# Side-chain swaps in a nanobody against a Chloroflexota response regulator

A protein surface that mixes arginines, small polar side chains, exposed backbone and a little hydrocarbon poses a chemical problem: a binder must cover the nonpolar parts while compensating the polar groups for the water they lose. Here that surface lay on the helices and loops of a response regulator transcription factor from a Chloroflexota bacterium. All structures and binding outcomes below were computed, not measured.

Target sequence: MTVWCHTHSHIIQRHAIVPRRSRTDGLTGREVEILRRVTSGLTNRQLAEELGVSTRTIDAHLRSVYAKLGVKSRSAATRYAIEHHLV

Starting nanobody, numbered sequentially rather than by an antibody scheme: EVQLVESGGGLVQPGGSLTLSCAASGFTVSSLDMAWYRQAPGKKRELVAYIFTDGYTGYMKSVKGRFTISRDNAKNSVYLQMNSLRAEDTAVYYCAAMDNPRDENYWGQGTLVTVSS

Backbone model:
């Protein structure tokens, strides 16, 4: 089995007019990186240090990620990441 | 105020079992999402298992089917039942509680699990 086939949810989106949930759910590459680090237990300060940005910037990214996933917290985002094999 | 104290770690042979306990104080374990993380020597800390306030549980693929997280509200504790242990499960195991309003974790000091023949 190829993991590549399971990551082609974008092909389905490109062929469909009606938006659907995908494995990335509209997250940018940066937002996927942030989500993975959040699930490994990094604080916002540690995340800011690793990505070379301010904690305010991290807060903004997290708000965007949470909105795109339809979740309201770090725990809910972690649950989403586990269930959708993003970690 | 918030404290998490892990216990139950030790030396066990491959294929063996251990139960880890996390005694909480300063909050009710059912009021926060709780998790077990682990950190092996020379590696980053990684998520092992989560238990959410609604009772839903989640597991990393490497432990699914072998580990079970549970909560005992009467004892204000969270547990990790570890079965079919492997050498790669050797790590310090940490209990964590998520403070969702502050978007940060409270951490215990950890308990060492060593799986070796």
């Amino acid at each position: 089995m190829t993991v590549w086939c399971h990551t082609h949810s974008h092909i389905i989106q490109r062929h469909a007019i009606v938006p659907r949930r995908s494995r990335t759910d509209g997250l940018t590459g940066r937002e996927v990186e942030i989500l993975r680090r959040v699930t490994s237990g990094l604080t916002n300060r540690q995340l800011a240090e690793e990505l070379g940005v301010s904690t305010r910037t991290i807060d903004a990214h997290l708000r965007s990620v949470y909105a795109k996933l339809g979740v309201k917290s770090r725990s809910a985002a972690t649950r989403y990441a586990i269930e959708h094999h993003l970690v | 105020e918030v404290q998490l104290v892990e216990s139950g770690g030790g030396l066990v042979q491959p294929g063996g079992s251990l139960t880890l306990s996390c005694a909480a104080s300063g909050f009710t374990v059912s009021s926060l999402d709780m998790a077990w993380y682990r950190q092996a020597p020379g590696k980053k800390r990684e998520l092992v298992a989560y238990i959410f306030t609604d009772g839903y549980t989640g597991y990393m693929k490497s432990v699914k089917g072998r580990f079970t997280i549970s909560r005992d509200n009467a004892k204000n504790s969270v547990y990790l039942q570890m079965n079919s242990l492997r050498a790669e499960d050797t790590a310090v195991y940490y209990c964590a509680a998520m403070d969702n309003p502050r978007d940060e974790n409270y951490w215990g000091q950890g308990t060492l699990v060593t799986v070796s023949s």

Each variant was made from, and compared with, the current lead, initially this starting nanobody.

## Asp33 to Tyr

Swapping Asp33 to Tyr in CDR1 gave a far poorer predicted binder. The aspartate had hydrogen-bonded to target Ser75. The variant could not be placed reliably, perhaps because a bulky ring did not suit that close polar contact.

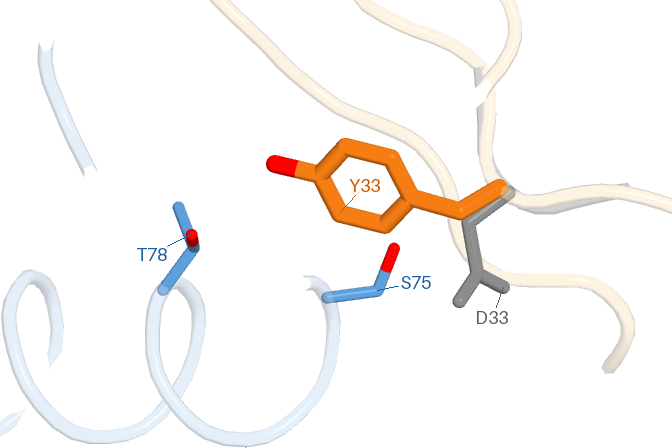
Asp33 to Tyr overlaid on the earlier pose, with the old side chain gray, the new one orange, and target Ser75 and Thr78 blue. In every panel, a dashed line is a polar contact in that particular model; a bond that most other predictions lack is treated as absent in the text.

## Met98 to Phe

Met98 to Phe in CDR3 was predicted to bind more tightly and became the current lead. Both side chains lay against target Arg74 and Ser75, where the rigid ring may have fitted better. Binder Phe52 gained contact with target Ser75 and Ala76, while binder Tyr50 traded target Thr78 for Arg79.

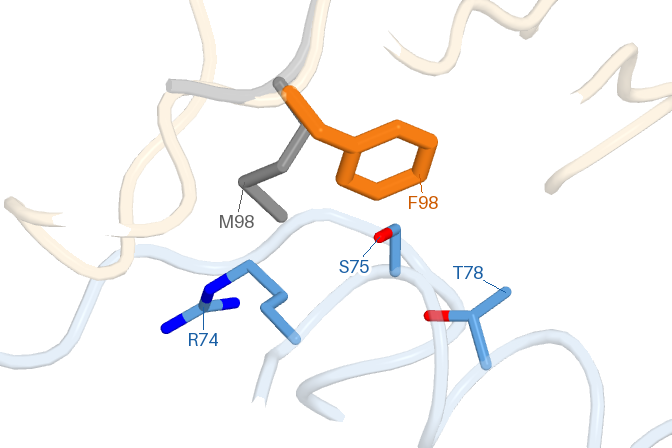
Met98 to Phe beside target Arg74, Ser75 and Thr78.

## Asp103 to Leu

Asp103 to Leu in CDR3 was expected to reduce affinity sharply. The aspartate had formed a salt bridge with target Arg74 and a hydrogen bond with target Tyr66. A hydrocarbon side chain could supply neither, and no dependable complex emerged.

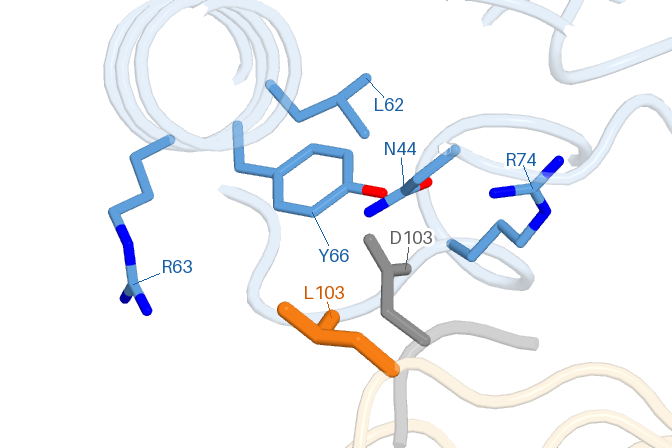
Asp103 to Leu with target Asn44, Tyr66 and Arg74.

## Phe52 to Tyr

With Phe52 to Tyr in CDR2, the nanobody was much less likely to bind, by the model. Phenylalanine had rested against target Ser75, Ala76 and Arg79. The variant's placement was uncertain, suggesting that even an added hydroxyl was hard to accommodate.

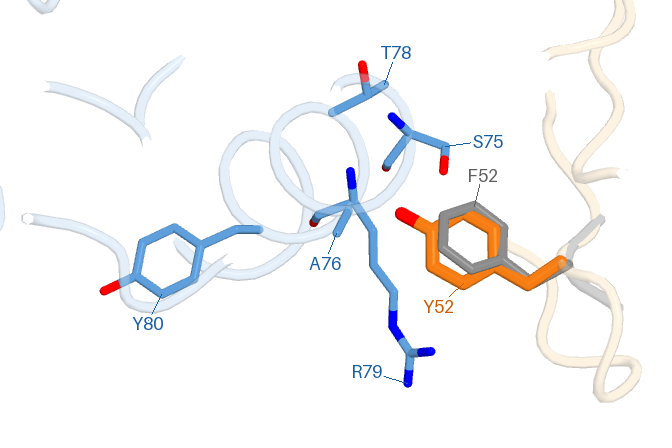
Phe52 to Tyr on the earlier pose, near target Ser75, Ala76 and Arg79.

## Asp54 to Asn

Asp54 to Asn in CDR2 left predicted binding about the same and was not kept. In this lead the aspartate only grazed target Arg79, which may explain why its charge was dispensable. Asparagine made no lasting contact.

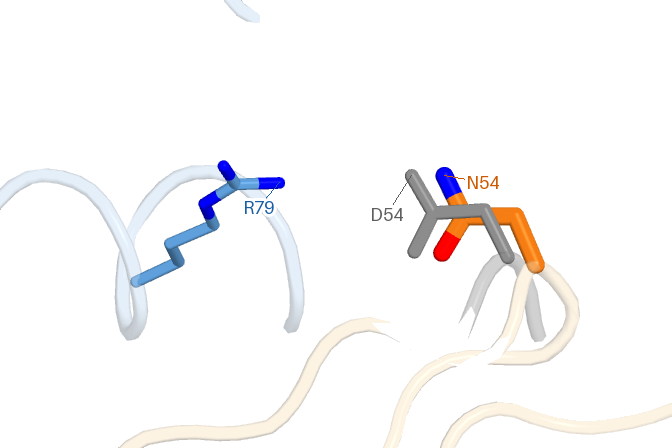
Asp54 to Asn beside target Arg79.

## Asn105 to Glu

The predicted effect of Asn105 to Glu in CDR3 was negative. Asparagine had brushed target Gly41 and Arg74, and glutamate formed a salt bridge with that arginine. However, the nanobody shifted and its Phe52 left target Ser75 and Ala76, a rearrangement that may have outweighed the new charge pair.

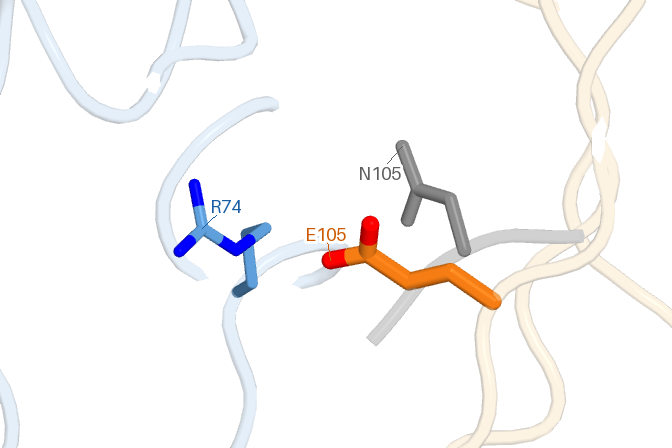
Asn105 to Glu near target Arg74, overlaid on the new pose.

## Asp103 to Pro

Asp103 to Pro was predicted to bind more weakly. The binder's backbone still hydrogen-bonded to target Arg74, but the salt bridge and the bond to target Tyr66 disappeared, pointing to a role for the carboxylate. Binder Asn100 also lost its bond to the backbone of target Ser75.

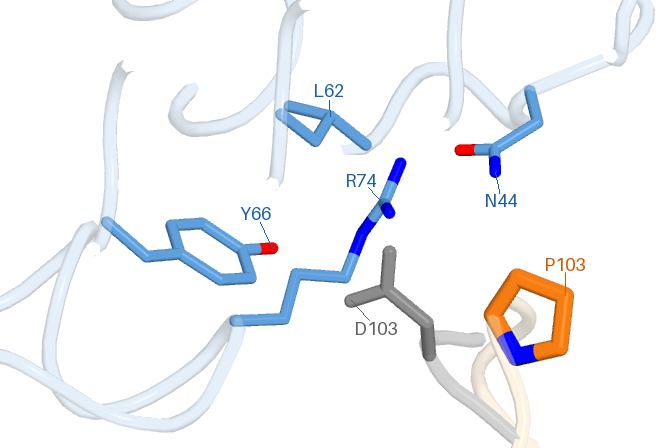
Asp103 to Pro with target Tyr66 and Arg74.

## Asp33 to Arg

Asp33 to Arg made a much poorer predicted binder, with no trustworthy pose. Like tyrosine, arginine was probably too large to replace aspartate against target Ser75, and target Arg74 may also have repelled it.

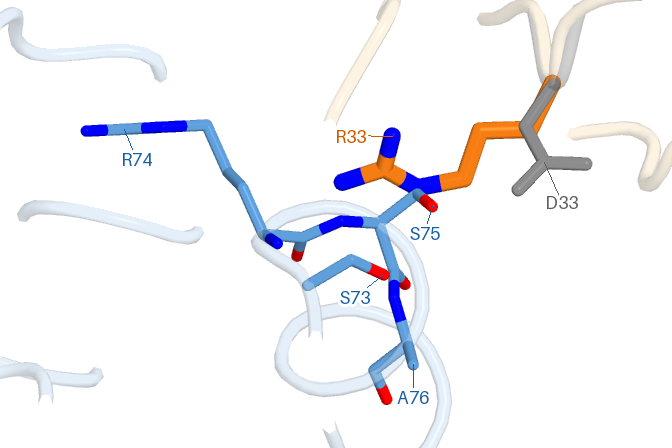
Asp33 to Arg on the earlier pose, near target Arg74 and Ser75.

## Pro101 to Asp

Pro101 to Asp in CDR3 was expected to enhance affinity greatly, and it joined Phe98 in the current lead. Neither residue at position 101 touched the target consistently, so direct contacts did not explain the gain. Replacing proline may have let the loop settle differently.

Elsewhere, binder Tyr50 and Phe52 gained contact with target Thr78, giving up Arg79 and Ser75 respectively, and binder Lys61 reached target His85. In this lead, binder Asp103 hydrogen-bonded to the target backbone at Asn44 and Arg45, and binder Asn105 did so at Gly41.

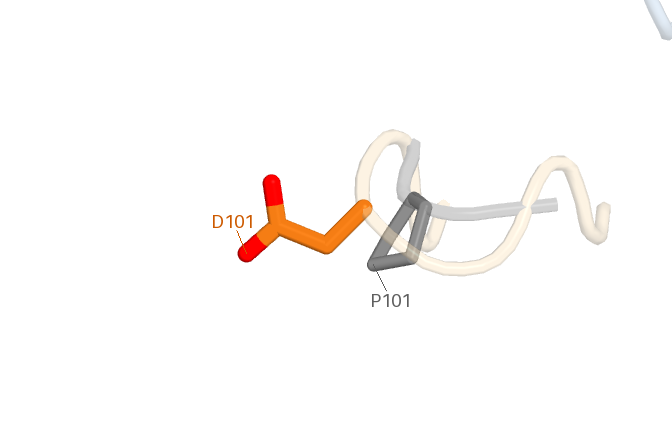
Pro101 to Asp, with the old binder laid onto the new pose.

## Asn105 to Thr

Asn105 to Thr had a strongly negative predicted effect. Asparagine had bonded to the backbone of target Gly41 and leaned on target Thr43. The shorter, branched threonine apparently could not do the same: it merely skimmed target Arg74, and the nanobody shifted.

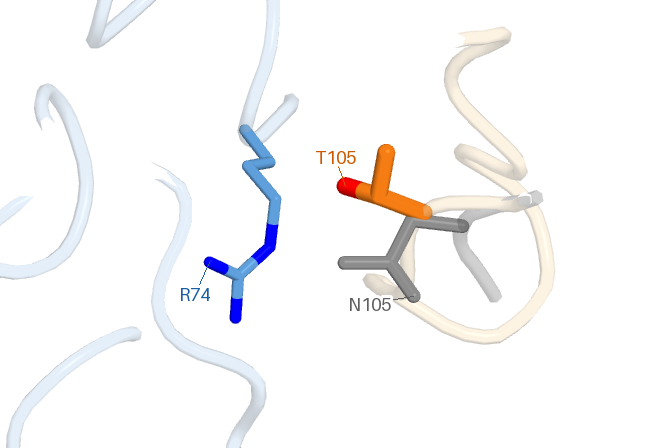
Asn105 to Thr near target Arg74, overlaid on the new pose.

## Asp103 to Glu

Asp103 to Glu was expected to reduce affinity. Glutamate hydrogen-bonded to target Asn44, but lost aspartate's bonds to the target backbone at Asn44 and Arg45 and approached the like charge of target Asp59. One extra methylene seemed enough to misplace the carboxylate.

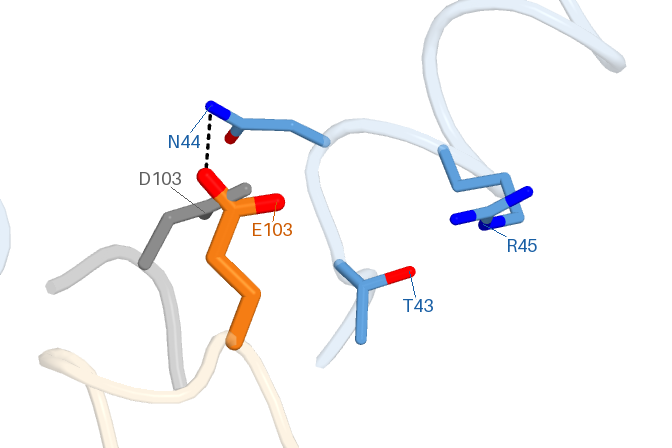
Asp103 to Glu beside target Thr43, Asn44 and Arg45.

## Phe52 to His

By the model, Phe52 to His made binding far less likely. The phenyl ring had covered target Thr78 and Arg79. A smaller, more polar ring presumably matched their hydrocarbon portions poorly, and no reliable pose was found.

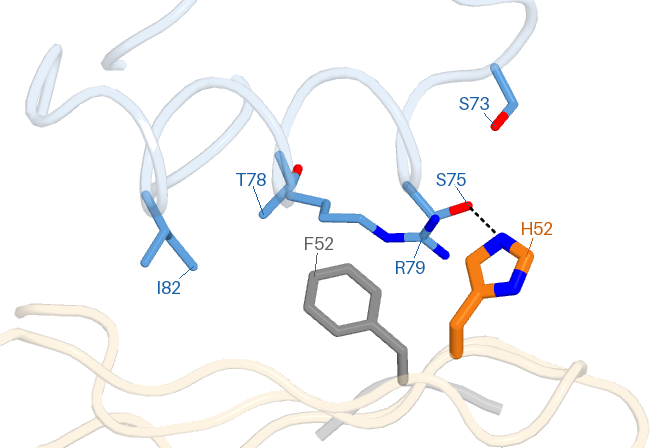
Phe52 to His with target Ser75, Thr78 and Arg79.

## Asp103 to His

Asp103 to His was predicted to bind much more weakly. The contacts with target Thr43, Asn44 and Arg45 gave way to a bond from the binder's backbone to target Arg74. Histidine probably could not mimic a compact carboxylate accepting hydrogen bonds from backbone amides.

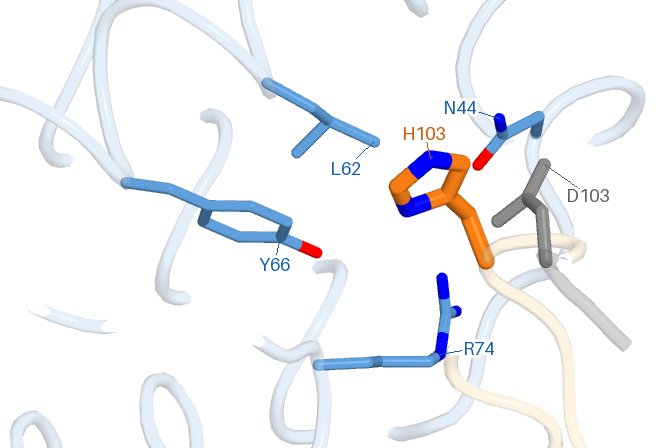
Asp103 to His overlaid on the new pose, near target Asn44, Tyr66 and Arg74.

## Tyr59 to Leu

Predicted binding was essentially unchanged by Tyr59 to Leu in CDR2, so tyrosine stayed. Both residues had only glancing contact with target Ile82, consistent with a peripheral position.

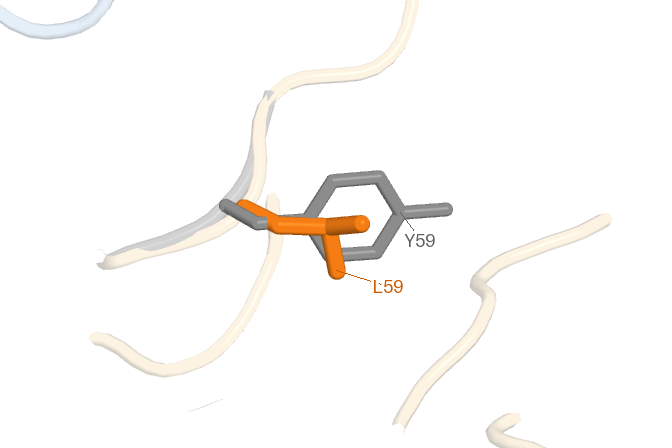
Tyr59 to Leu in close-up.

## Phe52 to Trp

The predicted effect of Phe52 to Trp was strongly negative. Phenylalanine had fitted against target Thr78 and Arg79, but the variant found no convincing position on the target. Tryptophan's double ring may have been too large for that space.

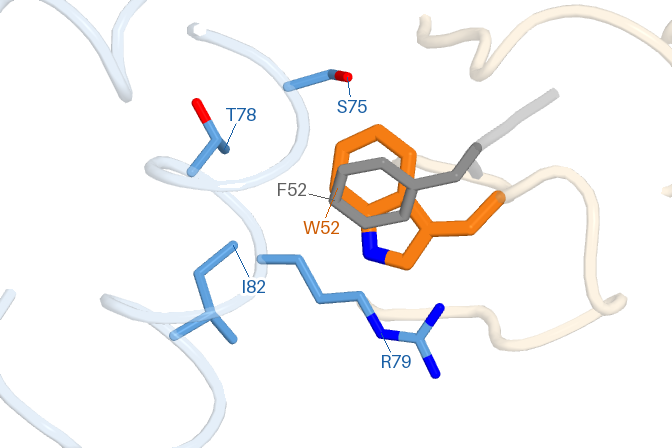
Phe52 to Trp with target Ser75, Thr78, Arg79 and Ile82.

## Gly58 to Ala

Gly58 to Ala in CDR2 produced a better predicted binder, which became the current lead. Glycine had scarcely reached target Ile82, whereas alanine sat against it, plausibly filling a small hydrophobic gap with its methyl group. Binder Asn105 also gained a hydrogen bond to target Gln46.

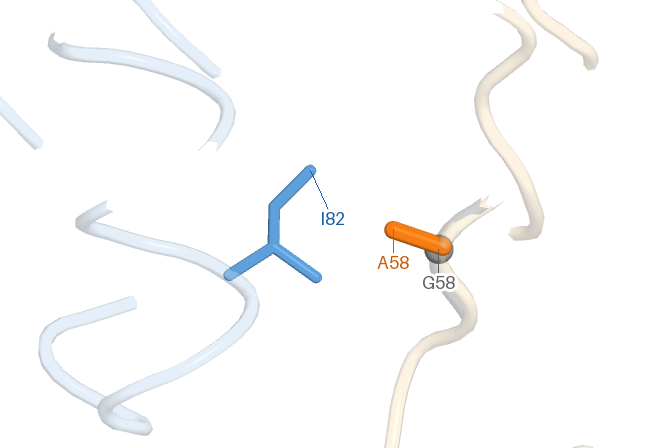
Gly58 to Ala beside target Ile82.

## Asn105 to Gln

Asn105 to Gln was expected to reduce affinity substantially. Glutamine still touched target Thr43 but lost the hydrogen bonds to target Gln46 and the Gly41 backbone. The same amide on a longer arm was apparently out of register. Binder Asp103 also lost its bond to the backbone of target Arg45.

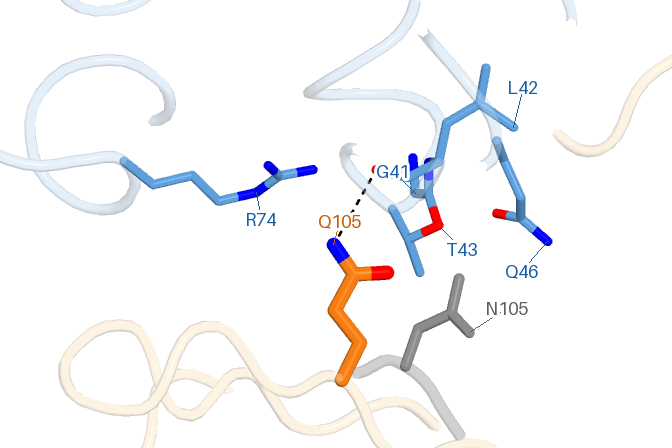
Asn105 to Gln with target Gly41, Thr43 and Gln46.

## Phe52 to Leu

Phe52 to Leu yielded a far poorer predicted binder. Leucine kept contact with target Arg79 but not Thr78, and binder Lys61 and Asn105 let go of target His85 and Gln46 respectively. Hydrophobicity alone seemed insufficient without the flat phenyl shape.

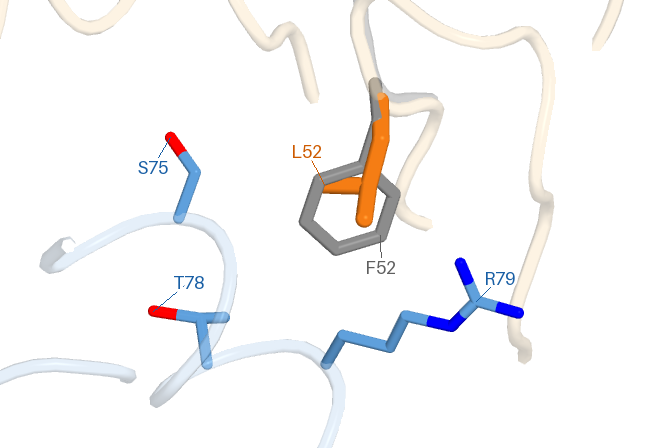
Phe52 to Leu beside target Ser75, Thr78 and Arg79.

## Asn105 to Arg

Asn105 to Arg was predicted to bind more weakly. Arginine stretched along target Gly41, Leu42 and Thr43, but made neither of asparagine's hydrogen bonds and brought positive charge near target Arg74. The added packing probably failed to repay those costs.

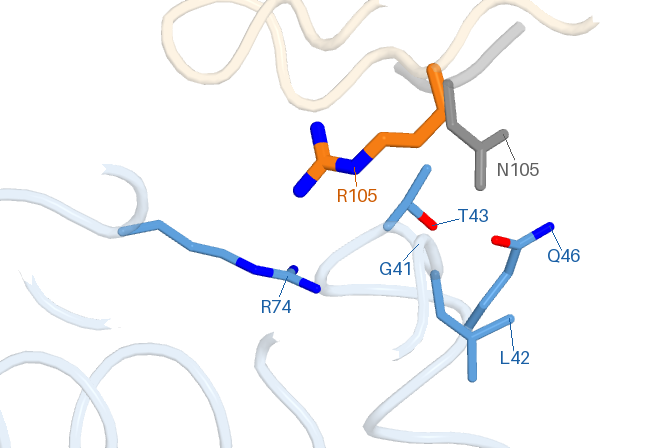
Asn105 to Arg with target Gly41, Leu42, Thr43 and Arg74.

## The design with Phe98, Asp101 and Ala58

The best design combined Met98 to Phe, Pro101 to Asp and Gly58 to Ala. It was a far better predicted binder than the start, with a confidently modelled interface.

Final sequence: EVQLVESGGGLVQPGGSLTLSCAASGFTVSSLDMAWYRQAPGKKRELVAYIFTDGYTAYMKSVKGRFTISRDNAKNSVYLQMNSLRAEDTAVYYCAAFDNDRDENYWGQGTLVTVSS

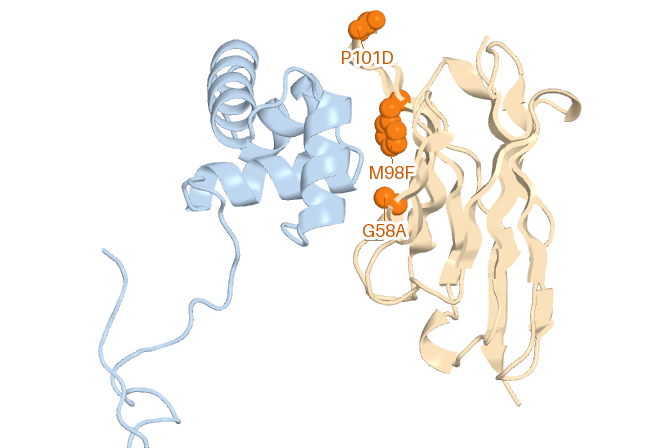
The final complex, with the target pale blue, the binder pale orange and the swapped side chains as orange spheres.

## What this target wants from a binder

Along the target helix bearing Thr78, Arg79 and Ile82, the predictions favored closely fitted nonpolar contact, with phenylalanine at binder position 52 and alanine at 58. Binder Leu47, Tyr50 and Tyr56 also lined this helix but were never varied.

At the polar contacts, they favored short hydrogen-bonding side chains: binder Asp33 for target Ser75, binder Asp103 for the target backbone at Asn44 and Arg45, and binder Asn105 for target Gly41 and Gln46. In CDR3 they also preferred Phe98, which ended up against target Gly41, and Asp101, which seemed to act indirectly. Binder positions 54 and 59 each tolerated the one swap tried.

The predictions disfavored bulky residues at binder position 33, like charges near target Asp59 or Arg74, and every replacement tried at binder positions 52, 103 and 105, where even one added hydroxyl or methylene could lower expected affinity.